The target is a phage tail protein from Bacillales, possibly a single domain of it.

Target sequence: MKETFLVKHAVGGRAFIDTGKHPVPYTWEQQGEQWLFSVQMDQPEQIAELLKWKDELNVFVFQEFENEPTRKLWFYVSGDGVQFTEDKGELTIVATSNITYIPDQFSAQ

Starting minibinder: SSAEQIKVLKEIFSRFLRIVRKYGNFRNPEEYAREMARLEKLMKEGDIDKAADELEELQEFVDFPPQ

Backbone model:
Amino acid sequence: MKETFLVKHAVGGRAFIDTGKHPVPYTWEQQGEQWLFSVQMDQPEQIAELLKWKDELNVFVFQEFENEPTRKLWFYVSGDGVQFTEDKGELTIVATSNITYIPDQFSAQ
Amino acid sequence: SSAEQIKVLKEIFSRFLRIVRKYGNFRNPEEYAREMARLEKLMKEGDIDKAADELEELQEFVDFPPQ
């Protein structure tokens, strides 16, 4: 299984994080009815730009399998759930819901 | 469930519409209108896979305006 983590602006498709092109350490897990993301980031301009647009983010996880259809998760995130903790170098994202779907060839990229 | 996923997709769609009101600049308005109608039909039909794909594509039609 290959996983890609994407954080994009909700219009125009601009990517702030794309681990398929520029890997960064990240984890995510479900806790109750929420999903928690932790991302290690150390580039001040990238962090500032993401935080500038935190009310307008699309958050995706893209999972590719050898012999099964690709699975895409689209997480709903509000700006209140996005924080950067400077002394840890950690971006945290809280999603309150998601959808899981099988993307077609166009959306699979 | 499918109904629950469509509800979440509608929340994502509502946020997208609020963002679009801020920018008001579209690359191809006629194509945008057709894709909007297709999205609404897919959501009514409950086809989560196609509806999610369509919403993702729709978000690419909006130009981020220069400031």

All structures and binding effects here are computed, and only experiments could confirm them.

What do R15L, K22V and V62E do to the starting binder?

Prediction: They are expected to hurt badly, and no reliable complex emerges. In the first helix, Arg15 loses the group that hydrogen-bonds to target Leu57, Asn58 and Val77, and Lys22 the charge that pairs with target Glu56. Loop residue 62, beside the target's greasy Val11, becomes charged. Any of these could be responsible, and the starting design remains the parent sequence.

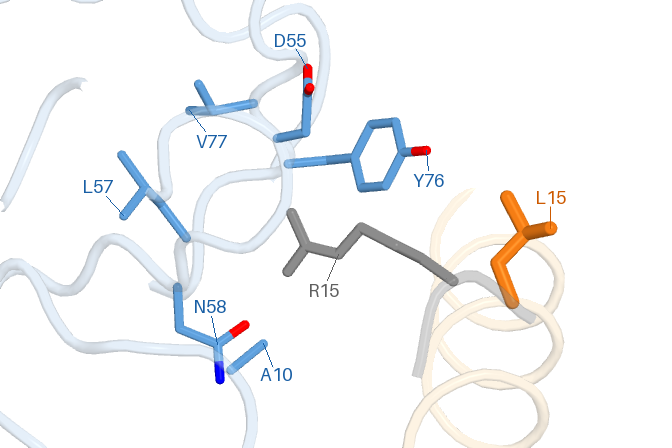
R15L is overlaid on the parent's pose near target Leu57, Asn58 and Val77, with the old side chain gray, the new one orange and target residues blue. These views use one predicted model apiece and draw its polar contacts as dashes; a bond that most other predictions lack is treated as absent in the text.

How about K22L, D49P and E56P?

Prediction: Again, expect them to hurt severely, with no dependable pose. Binder Asp49 and Glu56 sit in the third helix, which prolines probably distort. Gone too are the side chains that form salt bridges from binder Glu56 to target Lys72 and from binder Lys22 to target Glu56.

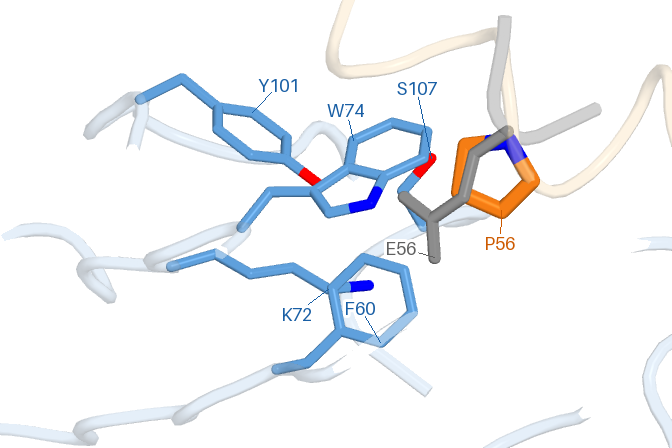
E56P is overlaid on the parent's pose near target Phe60, Lys72, Trp74 and Tyr101.

What follows from A52P, L55V and E57G, all in the third helix?

Prediction: This variant is expected to hurt. Binder Pro52 adds target Trp74 and Ile99 to alanine's contact with Tyr101, Val55 keeps touching Trp74, and position 57 stays out of the interface. Proline, valine and glycine all suit helices less well than the residues they replace, which may outweigh the added packing.

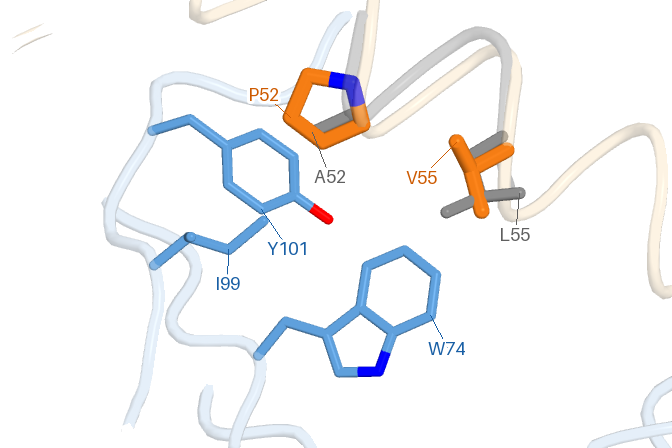
A52P and L55V are shown with target Trp74, Ile99 and Tyr101.

What if R15L is paired with Q59W?

Prediction: The pair is expected to hurt. Binder Leu15 only grazes the target, without arginine's hydrogen bonds. In the third helix, Trp59 keeps glutamine's contact with target Ala10 but drops those with Gly12, Asn58 and Trp74. Hydrophobic side chains may be poor partners for the polar groups here.

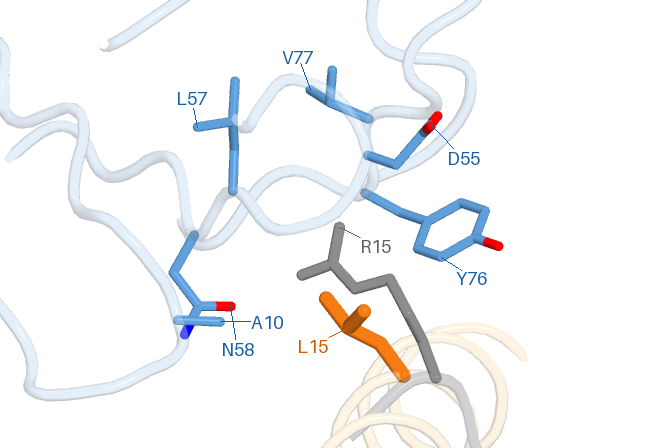
R15L is shown with target Leu57, Asn58, Tyr76 and Val77.

How does the binder take L9Y, I48M and L55F?

Prediction: These are expected to hurt greatly. Binder Tyr9 and Phe55 retain the leucines' partners, target Ile99 and Trp74 respectively, while Met48 loses its hold on Ile99. The rings gain no new partners and may crowd the space between the binder's helices.

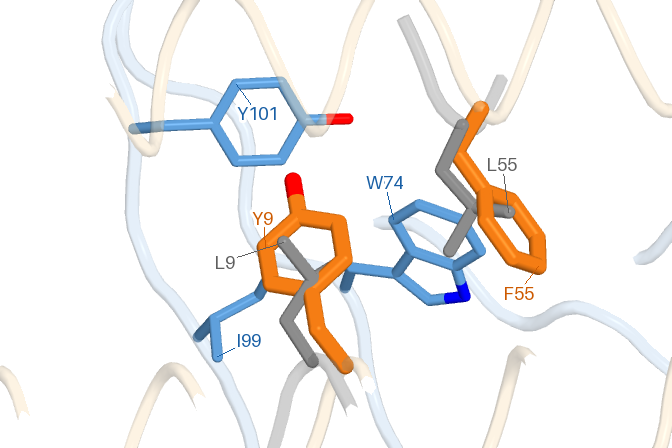
L9Y and L55F are shown with target Trp74, Ile99 and Tyr101.

And I12M with I19V, both in the first helix?

Prediction: Together they are expected to hurt. Binder Met12 reaches beyond target Trp74 and Tyr76 to Phe75 and Ile99, and Val19 still meets target Val11 and Glu56. The contacts do not explain the decline.

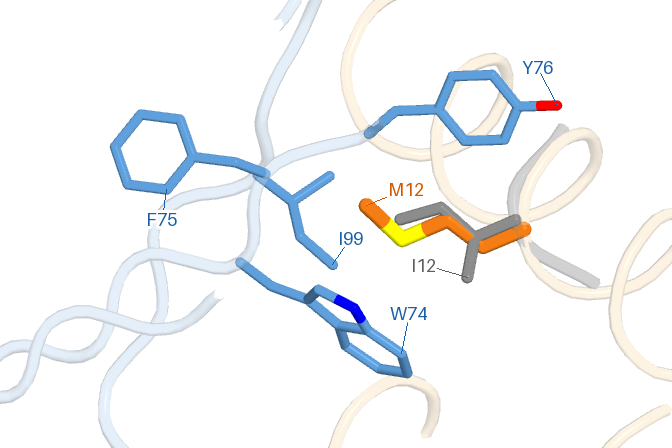
I12M is shown with target Trp74, Phe75, Tyr76 and Ile99.

What happens when I19V comes with V8I and D49E?

Prediction: Little change is expected, so the parent sequence stays. Binder Ile8 covers target Ser97 through Ile99 as valine does, and Val19 keeps its partners. The longer Glu49 loses its hydrogen bond to the backbone of target Ile102, which seems dispensable in this combination.

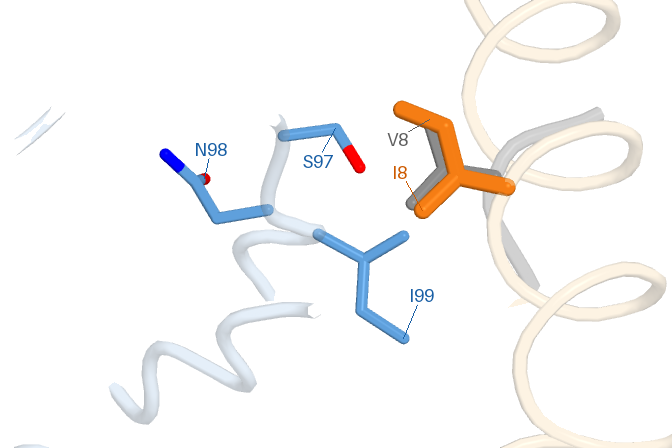
V8I is shown with target Ser97, Asn98 and Ile99.

Where do L9K and E56N lead?

Prediction: They are expected to hurt sharply, leaving the pose uncertain. Binder Lys9 puts a charge where leucine meets target Ile99. Short, neutral Asn56 cannot reproduce glutamate's salt bridge to target Lys72. Either could be costly.

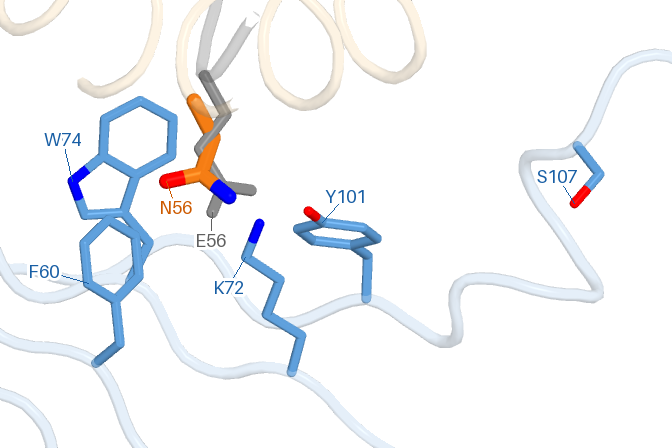
E56N is shown with target Phe60, Lys72, Trp74 and Tyr101.

What comes of I12Y and A52Y?

Prediction: Expect this pair to hurt a great deal. Binder Tyr12 adds hydrogen bonds to the backbone of target Trp74 and Tyr76, and Tyr52 spreads from Tyr101 onto Trp74 and Ile99. However, binder Gln5 lets go of target Ile99 and Thr100, and binder Val8 of Ser97. The bulky rings may be prying the first helix away.

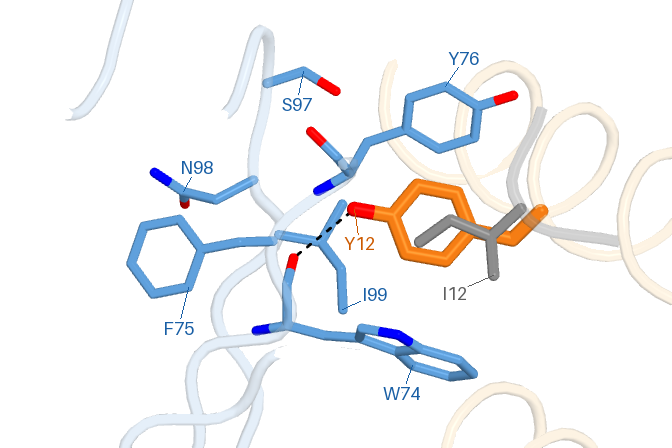
I12Y is shown with target Trp74, Tyr76 and Ile99.

What is the effect of E11M, E60F and F64M?

Prediction: They are expected to help, and this variant becomes the parent sequence. In the first helix, Met11 settles against target Tyr76, which glutamate only brushes. Binder Phe60 trades a salt bridge with target Lys8 for packing on Gly12 and Gly13. In the tail, Met64 keeps target His9 and swaps Trp53 for Val11. More hydrophobic cover is a plausible reason, though no edit can be singled out.

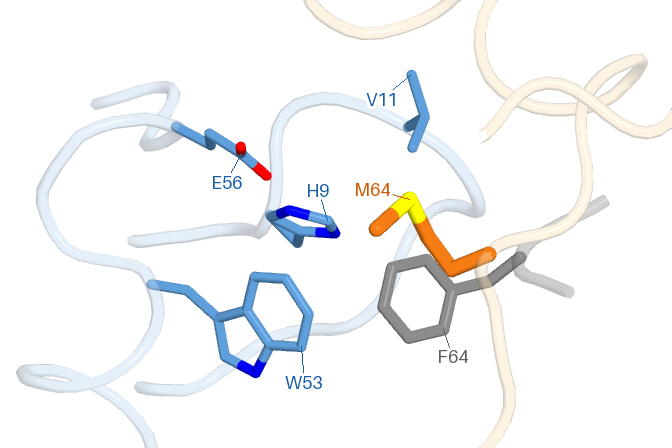
F64M is shown with target His9, Val11 and Trp53.

What do I12L and F26Y bring to this new parent sequence?

Prediction: The expected effect is neutral, and neither is kept. Binder Leu12 adds target Ile99 to Trp74 and Tyr76, but binder Leu9 and Ile48 lose Ile99, so packing seems merely redistributed. Loop position 26 makes no lasting target contact with either ring.

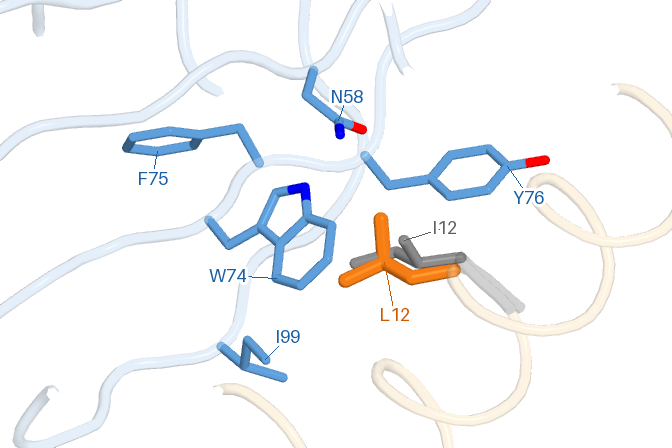
I12L is shown with target Trp74, Tyr76 and Ile99.

How do E4R, V8I and Y23R fare in the first helix?

Prediction: They are expected to make little difference. Binder Arg4 only skims target Asn98, and Ile8 again matches valine. Arg23 turns tyrosine's hydrogen bond with target Glu56 into a salt bridge and touches Trp53. Meanwhile, the binder's own Glu56 gains a salt bridge with target Lys8 but loses its hydrogen bond to Tyr101. These shifts may cancel.

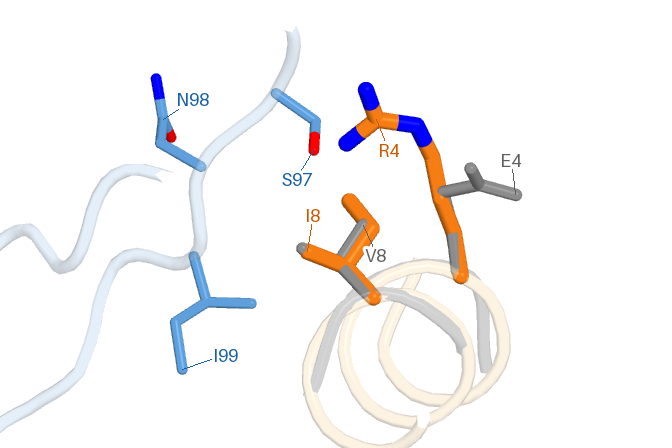
V8I and E4R are shown with target Ser97, Asn98 and Ile99.

Next, what about R15Q with Q59N?

Prediction: No real change is expected. Binder Gln15 keeps target Tyr76 and a hydrogen bond to the Val77 backbone, while giving up Leu57 and Asn58. Binder Asn59 also loses Asn58 but still hydrogen-bonds to target Gly12. Smaller polar side chains apparently preserve enough.

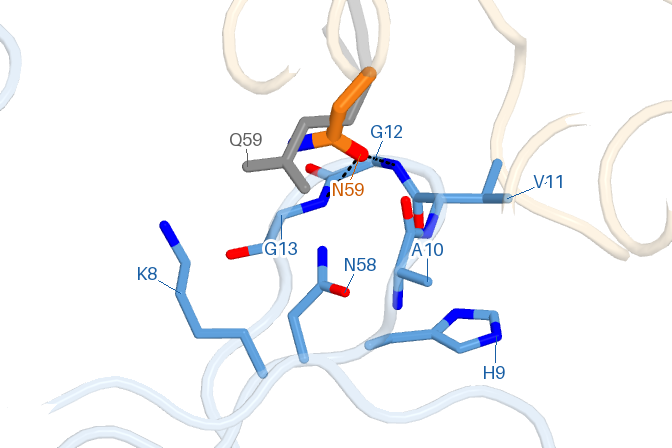
Q59N is shown with target Val11, Gly12 and Asn58.

What happens with M11K and F60K?

Prediction: The pair is expected to be about neutral. Binder Lys11 still lies against target Tyr76, probably through its hydrocarbon stem, and adds a hydrogen bond to Ser97. Binder Lys60 leaves the target's glycines, suggesting that the ring there is not essential.

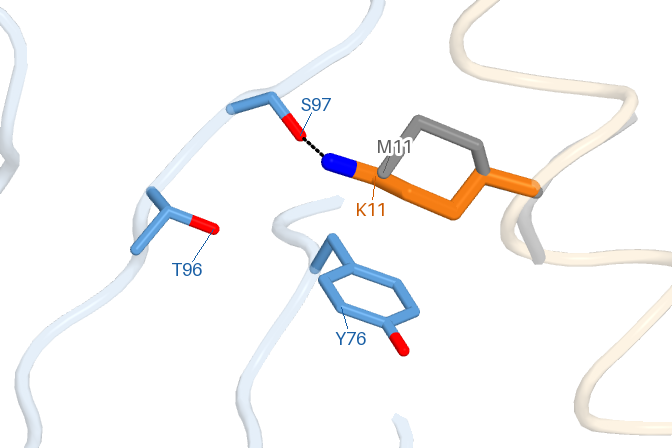
M11K is shown with target Tyr76 and Ser97.

How do F16L and L55R play out?

Prediction: They are expected to hurt heavily. In the first helix, Leu16 keeps target Val11 and adds Ala10. Binder Arg55 still touches target Trp74, but binder Glu56 loses that ring, and binder Gln5 and Ile48 stop packing against Ile99. A charge in this hydrophobic patch, or a cavity left by phenylalanine, may unsettle both helices.

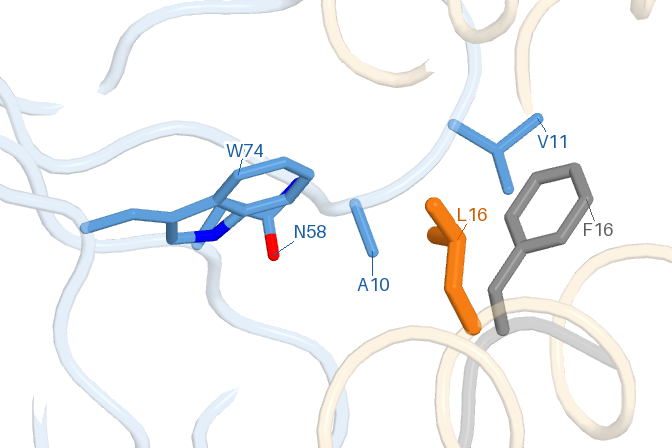
F16L is shown with target Ala10, Val11 and Trp74.

What about D53T together with M64F?

Prediction: Expect roughly no change. In the third helix, Thr53 removes a negative charge near target Asp104, but also the hydrogen bond to its backbone, perhaps an even trade. The restored binder Phe64 makes only glancing contact with target Val11 and Gly12.

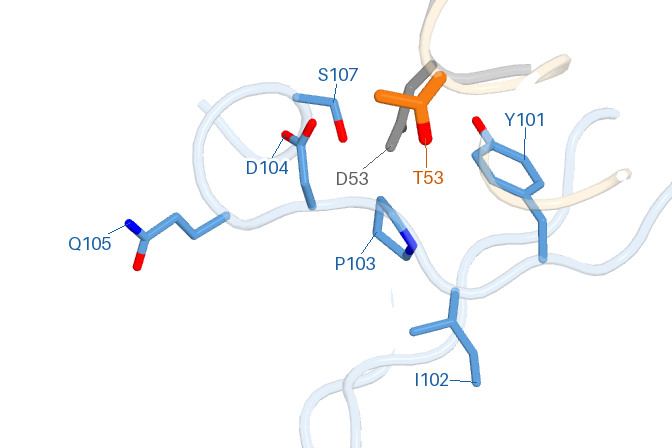
D53T is shown with target Pro103, Asp104 and Ser107.

What results from Q5E, L9R and F60W?

Prediction: The variant is expected to hurt badly, with no trustworthy pose. Binder Gln5, which hydrogen-bonds to target Thr100, becomes acidic, and a larger ring replaces binder Phe60 beside the target's glycines. Position 9 turns positive, as in the L9K variant, making charge near target Ile99 a suspect, though neither variant isolates it.

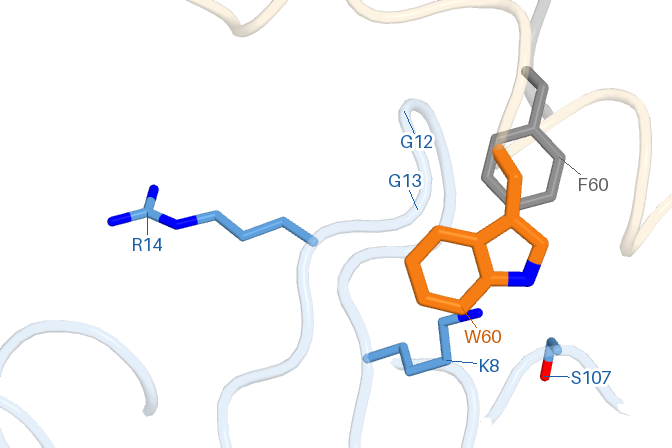
F60W is overlaid on the parent's pose near target Lys8, Gly12 and Gly13.

And Q5D, V8I and D49N?

Prediction: These are expected to leave binding much the same. Binder Asp5 loses the hydrogen bond to target Thr100 and scarcely reaches Ile99, so an acid here can evidently be tolerated. Binder Ile8 keeps valine's partners, and Asn49 preserves the hydrogen bond to target Ile102 without a charge.

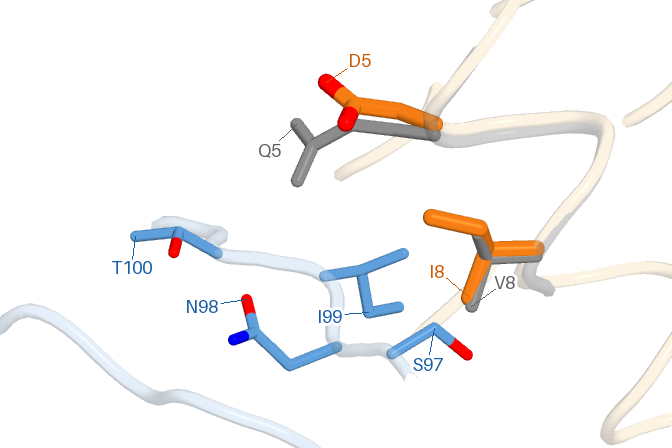
V8I and Q5D are shown with target Ser97, Asn98, Ile99 and Thr100.

What does I12L do alongside Q59R?

Prediction: The pair is expected to help, and both edits are kept. Binder Leu12 again spans target Trp74, Tyr76 and Ile99. Binder Arg59 exchanges glutamine's contacts with target Ala10, Gly12 and Asn58 for packing on Val11, despite approaching the positive Lys8. Since the earlier I12L variant is neutral, Arg59 probably contributes, but the contacts do not clearly show why.

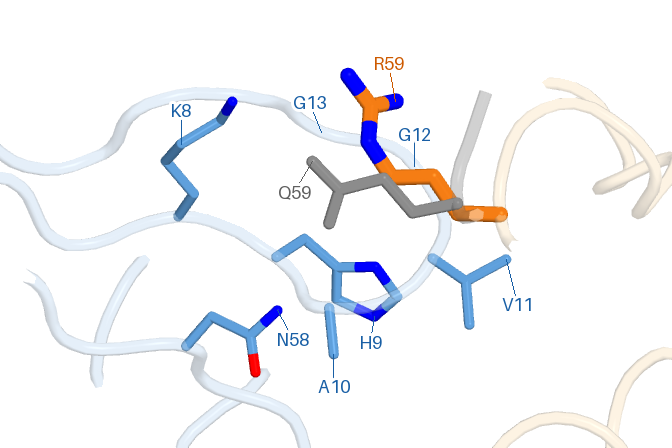
Q59R is shown with target Lys8, Val11, Gly12 and Asn58.

The best design overall carries E11M, I12L, Q59R, E60F and F64M, and is predicted to improve on the start, with a confidently modelled interface.

Final sequence: SSAEQIKVLKMLFSRFLRIVRKYGNFRNPEEYAREMARLEKLMKEGDIDKAADELEELRFFVDMPPQ

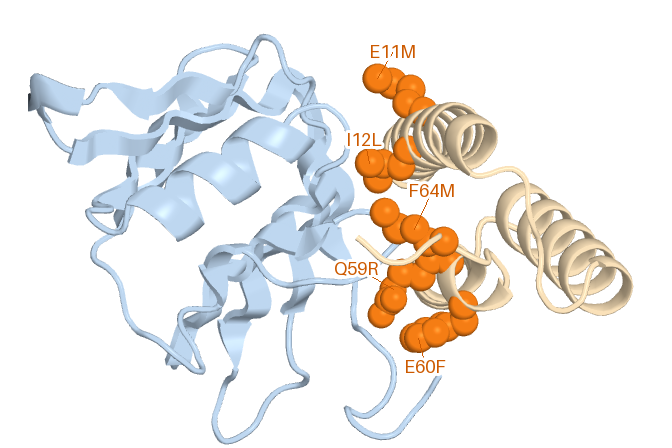
The final complex shows the target in pale blue, the binder in pale orange and the changed side chains as orange spheres.

So what does this target want? The predictions favor modest hydrophobic side chains over its Trp74, Tyr76, Ile99 and Tyr101: valine or isoleucine at binder position 8, leucine or isoleucine at 12, and Ile48, Ala52 and Leu55, with Leu9 retained. Binder position 11 suits a long side chain against target Tyr76, while Arg59, Val62 and Met64 cover target Val11.

Around that patch, they favor a hydrogen-bond donor at binder position 15 for the target's Val77 backbone, binder Glu56 facing target Lys72, and binder Lys22 and Tyr23 facing target Glu56. Binder positions 5, 49, 53 and 60 appear more forgiving. Judging from combined edits, the predictions disfavor prolines in the third helix, large rings at binder positions 9, 12, 52 and 55, positive charges at 9 and 55, and leucine at 15.